The target is poly(A)-specific ribonuclease from grasses (Poaceae), possibly a single domain of it.

Target sequence: MFLPNWYCGGFVAGVHAMVAAPAAPGLAVTSVTAENFEAELDAIAALLQRYPIVVIDTEYPGTVHRPTAGRRECDVTPGERYALVKANVDELPAVQLGITLCDADGNIPVVAAGADGRACQRAWEFTFSDFDPVRGRHAPESVAFLTSQGVDFPAARLRGVSSSAFAARLAAVLAQARLRGGLTWAAFGGAYDFAYMIKMLSGGQPLPGTWQEFMARARDLLGGGMFDAKYMAEHSGRADLIGGGLRRVAVRLGAPLLFPEPPCLAGPKSHTACHVYAAMRRHFRDLYRGHDYGAVFDGLIDGFN

Starting minibinder sequence: MTKERFREITKDMTDEEVKDILERESSFLPSQEQDIVDQFLIFGSVDEFVDSFGEELQNPLRLMEEEKNS

A model of the two together, with the target as the first chain:
Amino acid sequence: MFLPNWYCGGFVAGVHAMVAAPAAPGLAVTSVTAENFEAELDAIAALLQRYPIVVIDTEYPGTVHRPTAGRRECDVTPGERYALVKANVDELPAVQLGITLCDADGNIPVVAAGADGRACQRAWEFTFSDFDPVRGRHAPESVAFLTSQGVDFPAARLRGVSSSAFAARLAAVLAQARLRGGLTWAAFGGAYDFAYMIKMLSGGQPLPGTWQEFMARARDLLGGGMFDAKYMAEHSGRADLIGGGLRRVAVRLGAPLLFPEPPCLAGPKSHTACHVYAAMRRHFRDLYRGHDYGAVFDGLIDGFN
Amino acid sequence: MTKERFREITKDMTDEEVKDILERESSFLPSQEQDIVDQFLIFGSVDEFVDSFGEELQNPLRLMEEEKNS
């Protein structure tokens, strides 16, 4: 049973033979905790053969290592920037991971969801139990921001999945994906997103000492290409996409903004990042008459290239 | 007190001028911190943002101070 998305003129099977009007597809975000993470990772694993592009977003309790006082963010060198990423990610745990899957054409898995059975694109939002909101080091403004966006830190501590349990199950999923040709990974401004993924898949061990060693470890553990939709947007030839964060780039691209305002957490952000990534891959394909020109961005992460 | 400092730094600036600086400077932040500044840029005015946010002003304040000192 399908519930049509008529309000935004969306795709509705058998009803919209003419899909000329813009339609906002529905979004179904699955909340994943310790209780259901194994079942949801199994659901993701079943989808990876058809949808091998994995788009991620992480939320974390901010940063506690920052550039030297008085130094502008734009003057931080790539080596210095990696040292900051490593210092923060080694010390601070992730709070959430968002996952959205797509295929090479940008199609996202759909489910019938909501009271009316509306066809909705899927995203997953994993909540981790690793961060102790009472004793854990954090940036107060980041914790306040995440709380304002709907993160219940006490509940996450009690009912979240440990990152070690998550990573053990994910590693098995990735091993199977390698047997079938591997995956493609994407994020928006992805240095921290990839850093947290590698930390978890490394059993919580410190990140490598250099960016080059980090990227080699990441390719080994993730088993596929790594893309940053922010980097692609800034090198698209569209000046209006330079300097923007995820929401602003998505608005300028006309991507569906399906997550509620102001809540913007890992699940919905991974979905928005997926639409931006897909739009960038289409853009570069169109510029070169269908050749996969977007592939040149593999390994090019914002702030390091 | 942070709100007071932000208002003092921006008192002679239009909302557009404040937003342009923050958009330009925030692109170098970690993505989550850029999202905090992006919330500001979505609001219609600086006053609406300042009145809506408590401790989230630290990133916008830091960027404005960095711009003023450069």

Every structure and binding effect here is a computer prediction, not a measurement.

## Round 1: D38A + E56K

Is there any binding penalty from D38A + E56K? Yes, a penalty is predicted, so the starting design remains the parent. D38, in binder helix 3, rests against target G245 and R248, whereas alanine makes no lasting contact. In helix 5, position 56 trades its contact with target A144 for a salt bridge to target E141. The binder shifts, and salt bridges to target R252 and E73 break. Either replacement could be responsible.

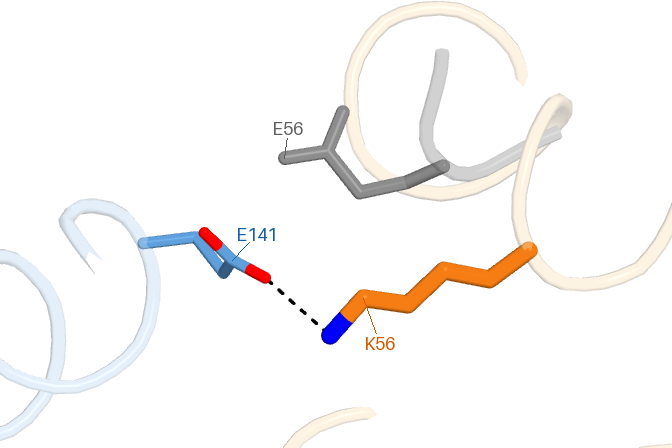
E56K near target E141, with the old binder laid onto the new pose, the old side chain gray, the new one orange and the target blue. Dashes in these pictures mark polar contacts in a single prediction; only those that persist from model to model count as bonds in the text.

## Round 2: S27Y + D38L

How does predicted affinity change with S27Y + D38L? It falls steeply, and the parent stays. The tyrosine, in helix 2, keeps serine's contacts with target K230 and G243 and adds a hydrogen bond to target E234. However, L38 only grazes target G245 and leaves R248. The binder moves, and its S31 loses a hydrogen bond to the backbone of target G189. The local gain may be outweighed by this displacement.

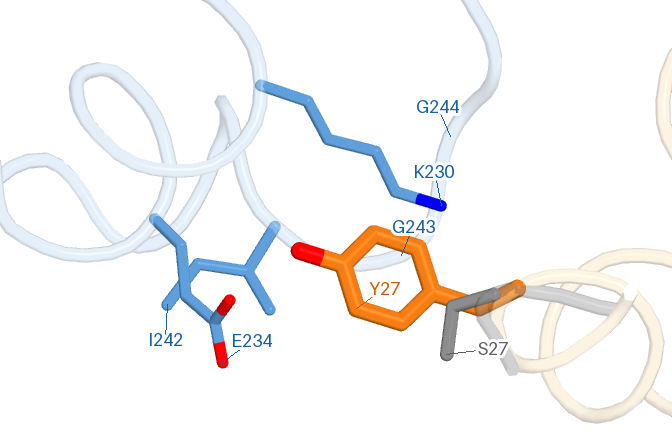
S27Y among target K230, E234 and G243.

## Round 3: Q58E + E66D

What does Q58E + E66D do to binding? It enhances predicted binding, and this design becomes the parent. Both positions lie in helix 5. E58 keeps its backbone hydrogen bond to target E141 and adds a salt bridge to target R66. The shorter D66 escapes the like charge of target E73, lies along target G70, R71 and R72, and hydrogen-bonds to the G70 backbone. Binder D38 also gains a salt bridge to target R248. Better charge matching is a plausible reason, though neither replacement can be credited alone.

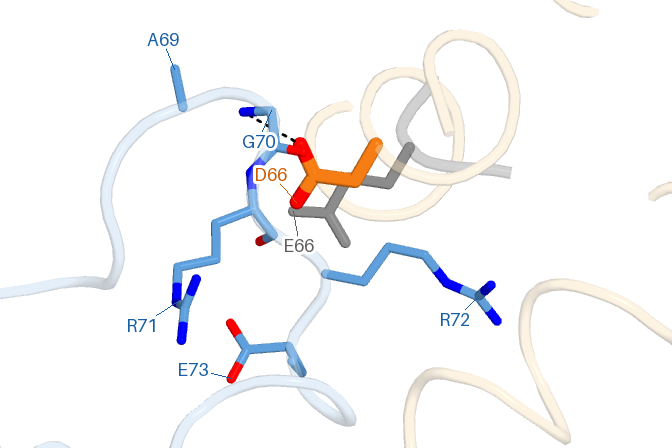
E66D beside the target stretch from A69 to E73.

## Round 4: Q32E

Is the binder worse than its parent after Q32E? Yes, it is predicted to bind worse, and Q32 stays. This helix 3 glutamine lies against target Y60 and hydrogen-bonds to its backbone. Glutamate loses that hold and puts a negative charge near target E59. The two side chains are nearly the same shape, so repulsion and the loss of the amide's hydrogen-bond donor are the likely causes.

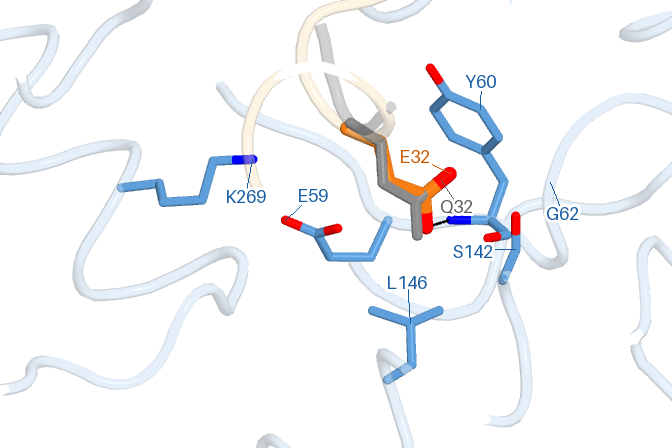
Q32E with target E59, Y60 and K269.

## Round 5: P30S + E58D

Should P30S + E58D be avoided? Yes, predicted binding drops sharply, and the pair is discarded. In the parent, P30 sits against target Y192 from the loop before helix 3, while E58 engages target R66 and E141. The variant cannot be placed reliably on the target, so its contacts are unknown. Serine might loosen the loop, or aspartate might be too short, but both ideas are conjecture.

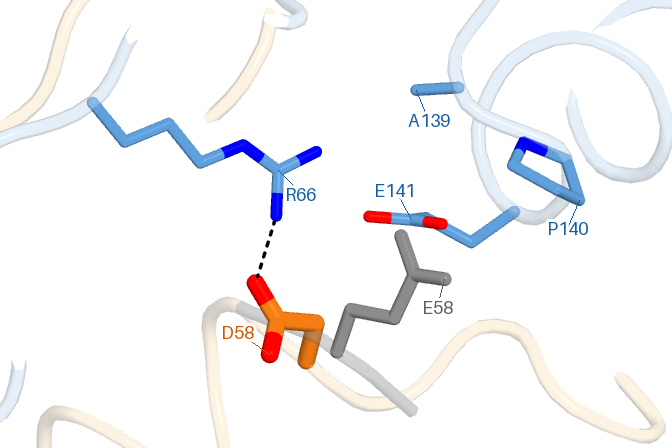
E58D near target R66, P140 and E141.

## Round 6: F28S + Q39L + I42S

Which way does affinity move with F28S + Q39L + I42S? Upward, by prediction, and this design becomes the parent. At loop position 28, serine still meets target E73 but gives up phenylalanine's contact with target C74. In helix 3, L39 lies against target F145 as glutamine does, and S42, like isoleucine, only brushes target R247. Leucine may suit an aromatic neighbor, but the contacts do not really explain the gain.

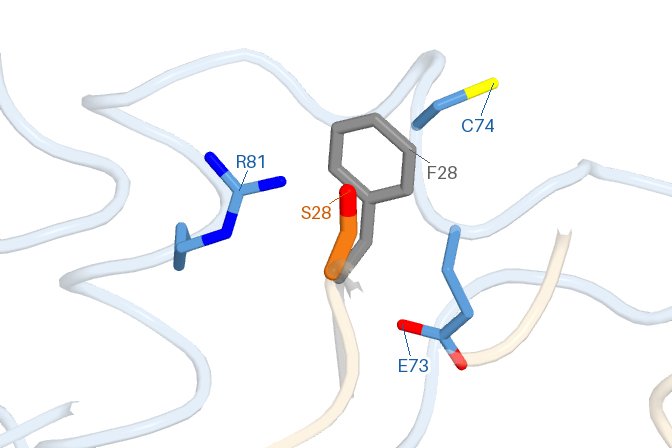
F28S with target E73, C74 and R81.

## Round 7: R24K + E25V + E33L

Does R24K + E25V + E33L carry a binding penalty? Yes, a large one is computed, and the parent stands. In helix 2, R24 sits near the like charge of target R72, while E25 forms a salt bridge with that arginine. In helix 3, E33 hydrogen-bonds to target T63. None of the new side chains holds a contact, and binder D66 loses target G70. The lost polar pairings probably cost more than any relief from repulsion.

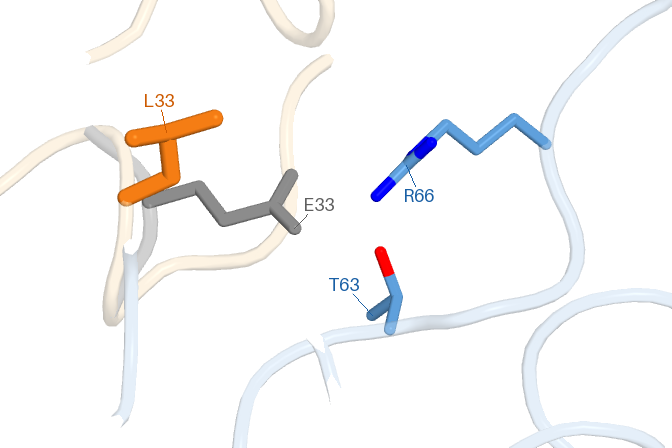
E33L near target T63 and R66.

## Round 8: E25W + N59K

What happens to predicted affinity with E25W + N59K? It falls a long way, so neither replacement is kept. Tryptophan lies against target R72 and C74 but cannot reproduce glutamate's salt bridge. In helix 5, N59 skims target E141, whereas lysine brings a positive charge near target R66. Binder D66 again loses target G70. Both replacements seem poorly matched to this arginine-rich target loop.

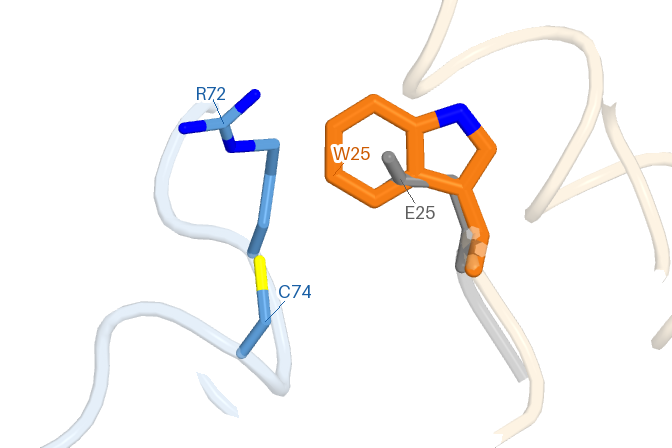
E25W beside target R72 and C74.

## Round 9: E33T + I36L + S70D

How does E33T + I36L + S70D affect binding? It severely impairs modelled binding, and the parent is unchanged. T33 lacks glutamate's hydrogen bond to target T63. The other changes look harmless: L36, in helix 3, keeps target F145 and adds target E141, and terminal D70 turns a simple contact with target R72 into a salt bridge. Elsewhere, binder E56 loses target A144 and F145. Removing E33 is a suspect shared with round 7, but neither round isolates it.

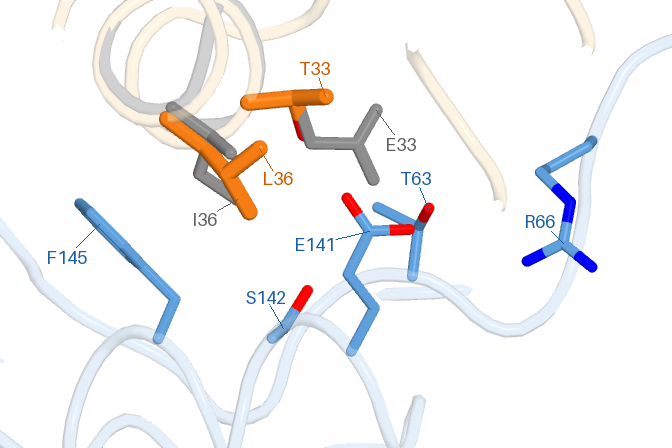
I36L and E33T with target T63, E141 and F145.

## Round 10: N59V

Does N59V make a worse binder than the parent? No, it is predicted to bind better and becomes the new parent. Asparagine scarcely reaches target E141, while valine settles against it. Closer packing, perhaps on the glutamate's hydrocarbon stem, is the likely benefit, and valine adds no positive charge near target R66 as lysine does. The gain comes even though binder E33 now sits near the like charge of target E141.

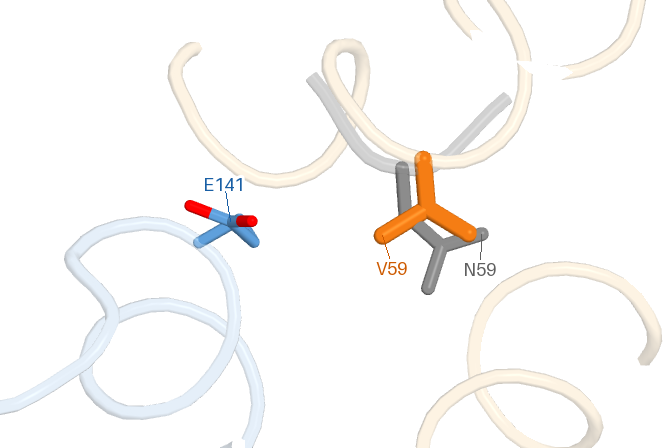
N59V beside target E141.

## Round 11: Q34K

Is Q34K a replacement to avoid? Not necessarily; it is about neutral in the prediction, though the parent keeps Q34. This helix 3 glutamine hydrogen-bonds to target K230 and the backbone of target G243, and touches target G245. Lysine retains only the G245 contact, which suggests that those hydrogen bonds add little net stability.

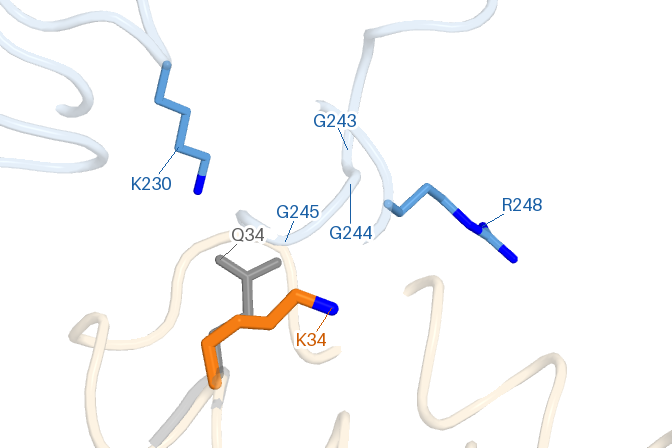
Q34K among target K230, G243 and G245.

## Round 12: L63E

In which direction does L63E move affinity? Far downward, as computed, so L63 stays. This helix 5 leucine has only a glancing contact with target E73, and glutamate instead lies against target R72 without forming a salt bridge. Farther off, binder Q32 loses a hydrogen bond to target E59, and binder E56 leaves target A144. Leucine may help hold the binder's helices in place, since its own target contact hardly explains so large a loss.

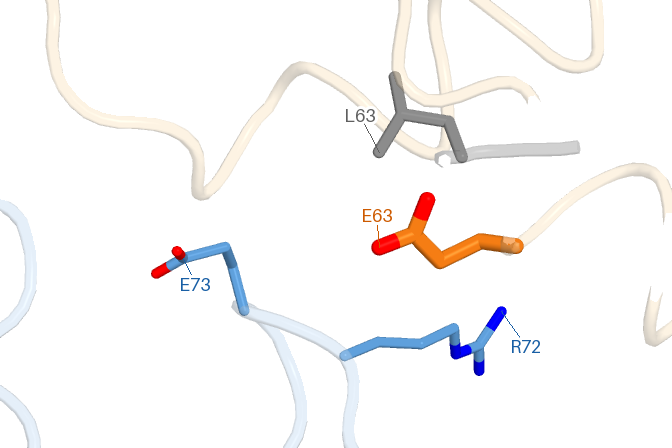
L63E near target R72 and E73.

## Round 13: E56N

Is any binding lost with E56N? Yes, a penalty is expected, and E56 is retained. Glutamate spans target A144 and F145, while the shorter, neutral asparagine meets only F145. Binder V59 also loses its packing against target E141. Lysine in round 1 is long yet also leaves target A144, so glutamate's charge or particular fit may matter as well as its reach.

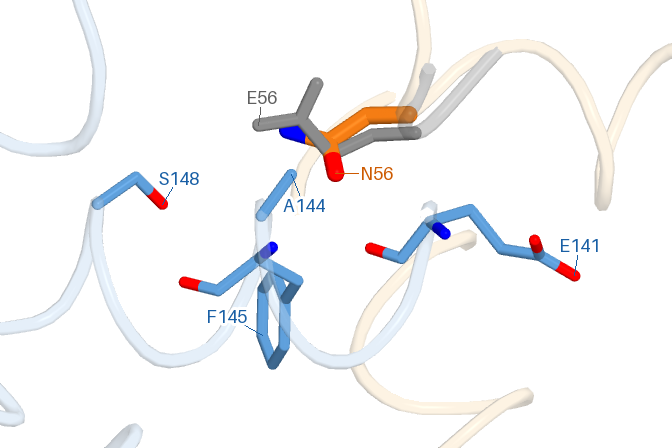
E56N with target E141, A144 and F145.

## Round 14: L29I + D38E

How does predicted affinity respond to L29I + D38E? It holds about steady, and the parent is kept. At loop position 29, isoleucine touches target E73 just as leucine does. E38 preserves the salt bridge to target R248 and adds a hydrogen bond to the backbone of target G245, with no evident net gain. Alongside the alanine and leucine variants, this suggests that position 38 prefers an acid of either length.

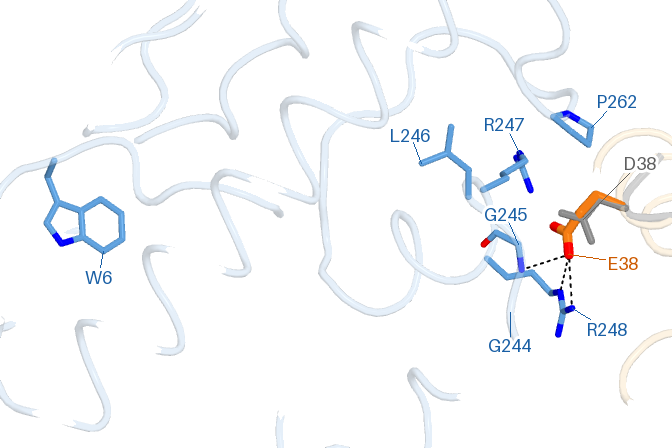
D38E among target G245, R247 and R248.

## The resulting design

The best design is the parent from round 10, which carries F28S + Q39L + I42S + Q58E + N59V + E66D. It is predicted to bind far better than the start, and its interface is modelled with confidence.

Final sequence: MTKERFREITKDMTDEEVKDILERESSSLPSQEQDIVDLFLSFGSVDEFVDSFGEELEVPLRLMEDEKNS

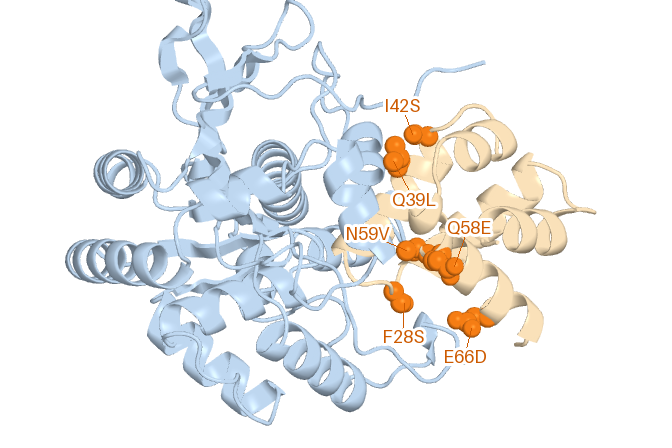
The whole final complex, with the target pale blue, the binder pale orange and side chains that differ from the start as orange spheres.

## What the target wants

The predictions favor acidic binder residues facing the target's basic ones: E25 at target R72, E23 and an acid at position 38 at target R248, and D35 at target K269, although E23 and D35 are never varied. In helix 3, they favor neutral Q32 beside target E59 and Y60, and probably E33 reaching target T63, while hydrophobic I36 rests on target F145. In helix 5, they favor E56 across target A144 and F145, a small hydrophobic V59 against target E141, and the pair of E58 beside target E141 and D66 along target G70 and R71. Binder positions 28, 29, 34, 39 and 42 appear more forgiving.

The clearest things to avoid, by prediction, are glutamate at binder position 32 or 63 and asparagine at 56. Removing the acid at 25, 33 or 38 and combining P30S + E58D are also disfavored, though that evidence comes only from replacements made together.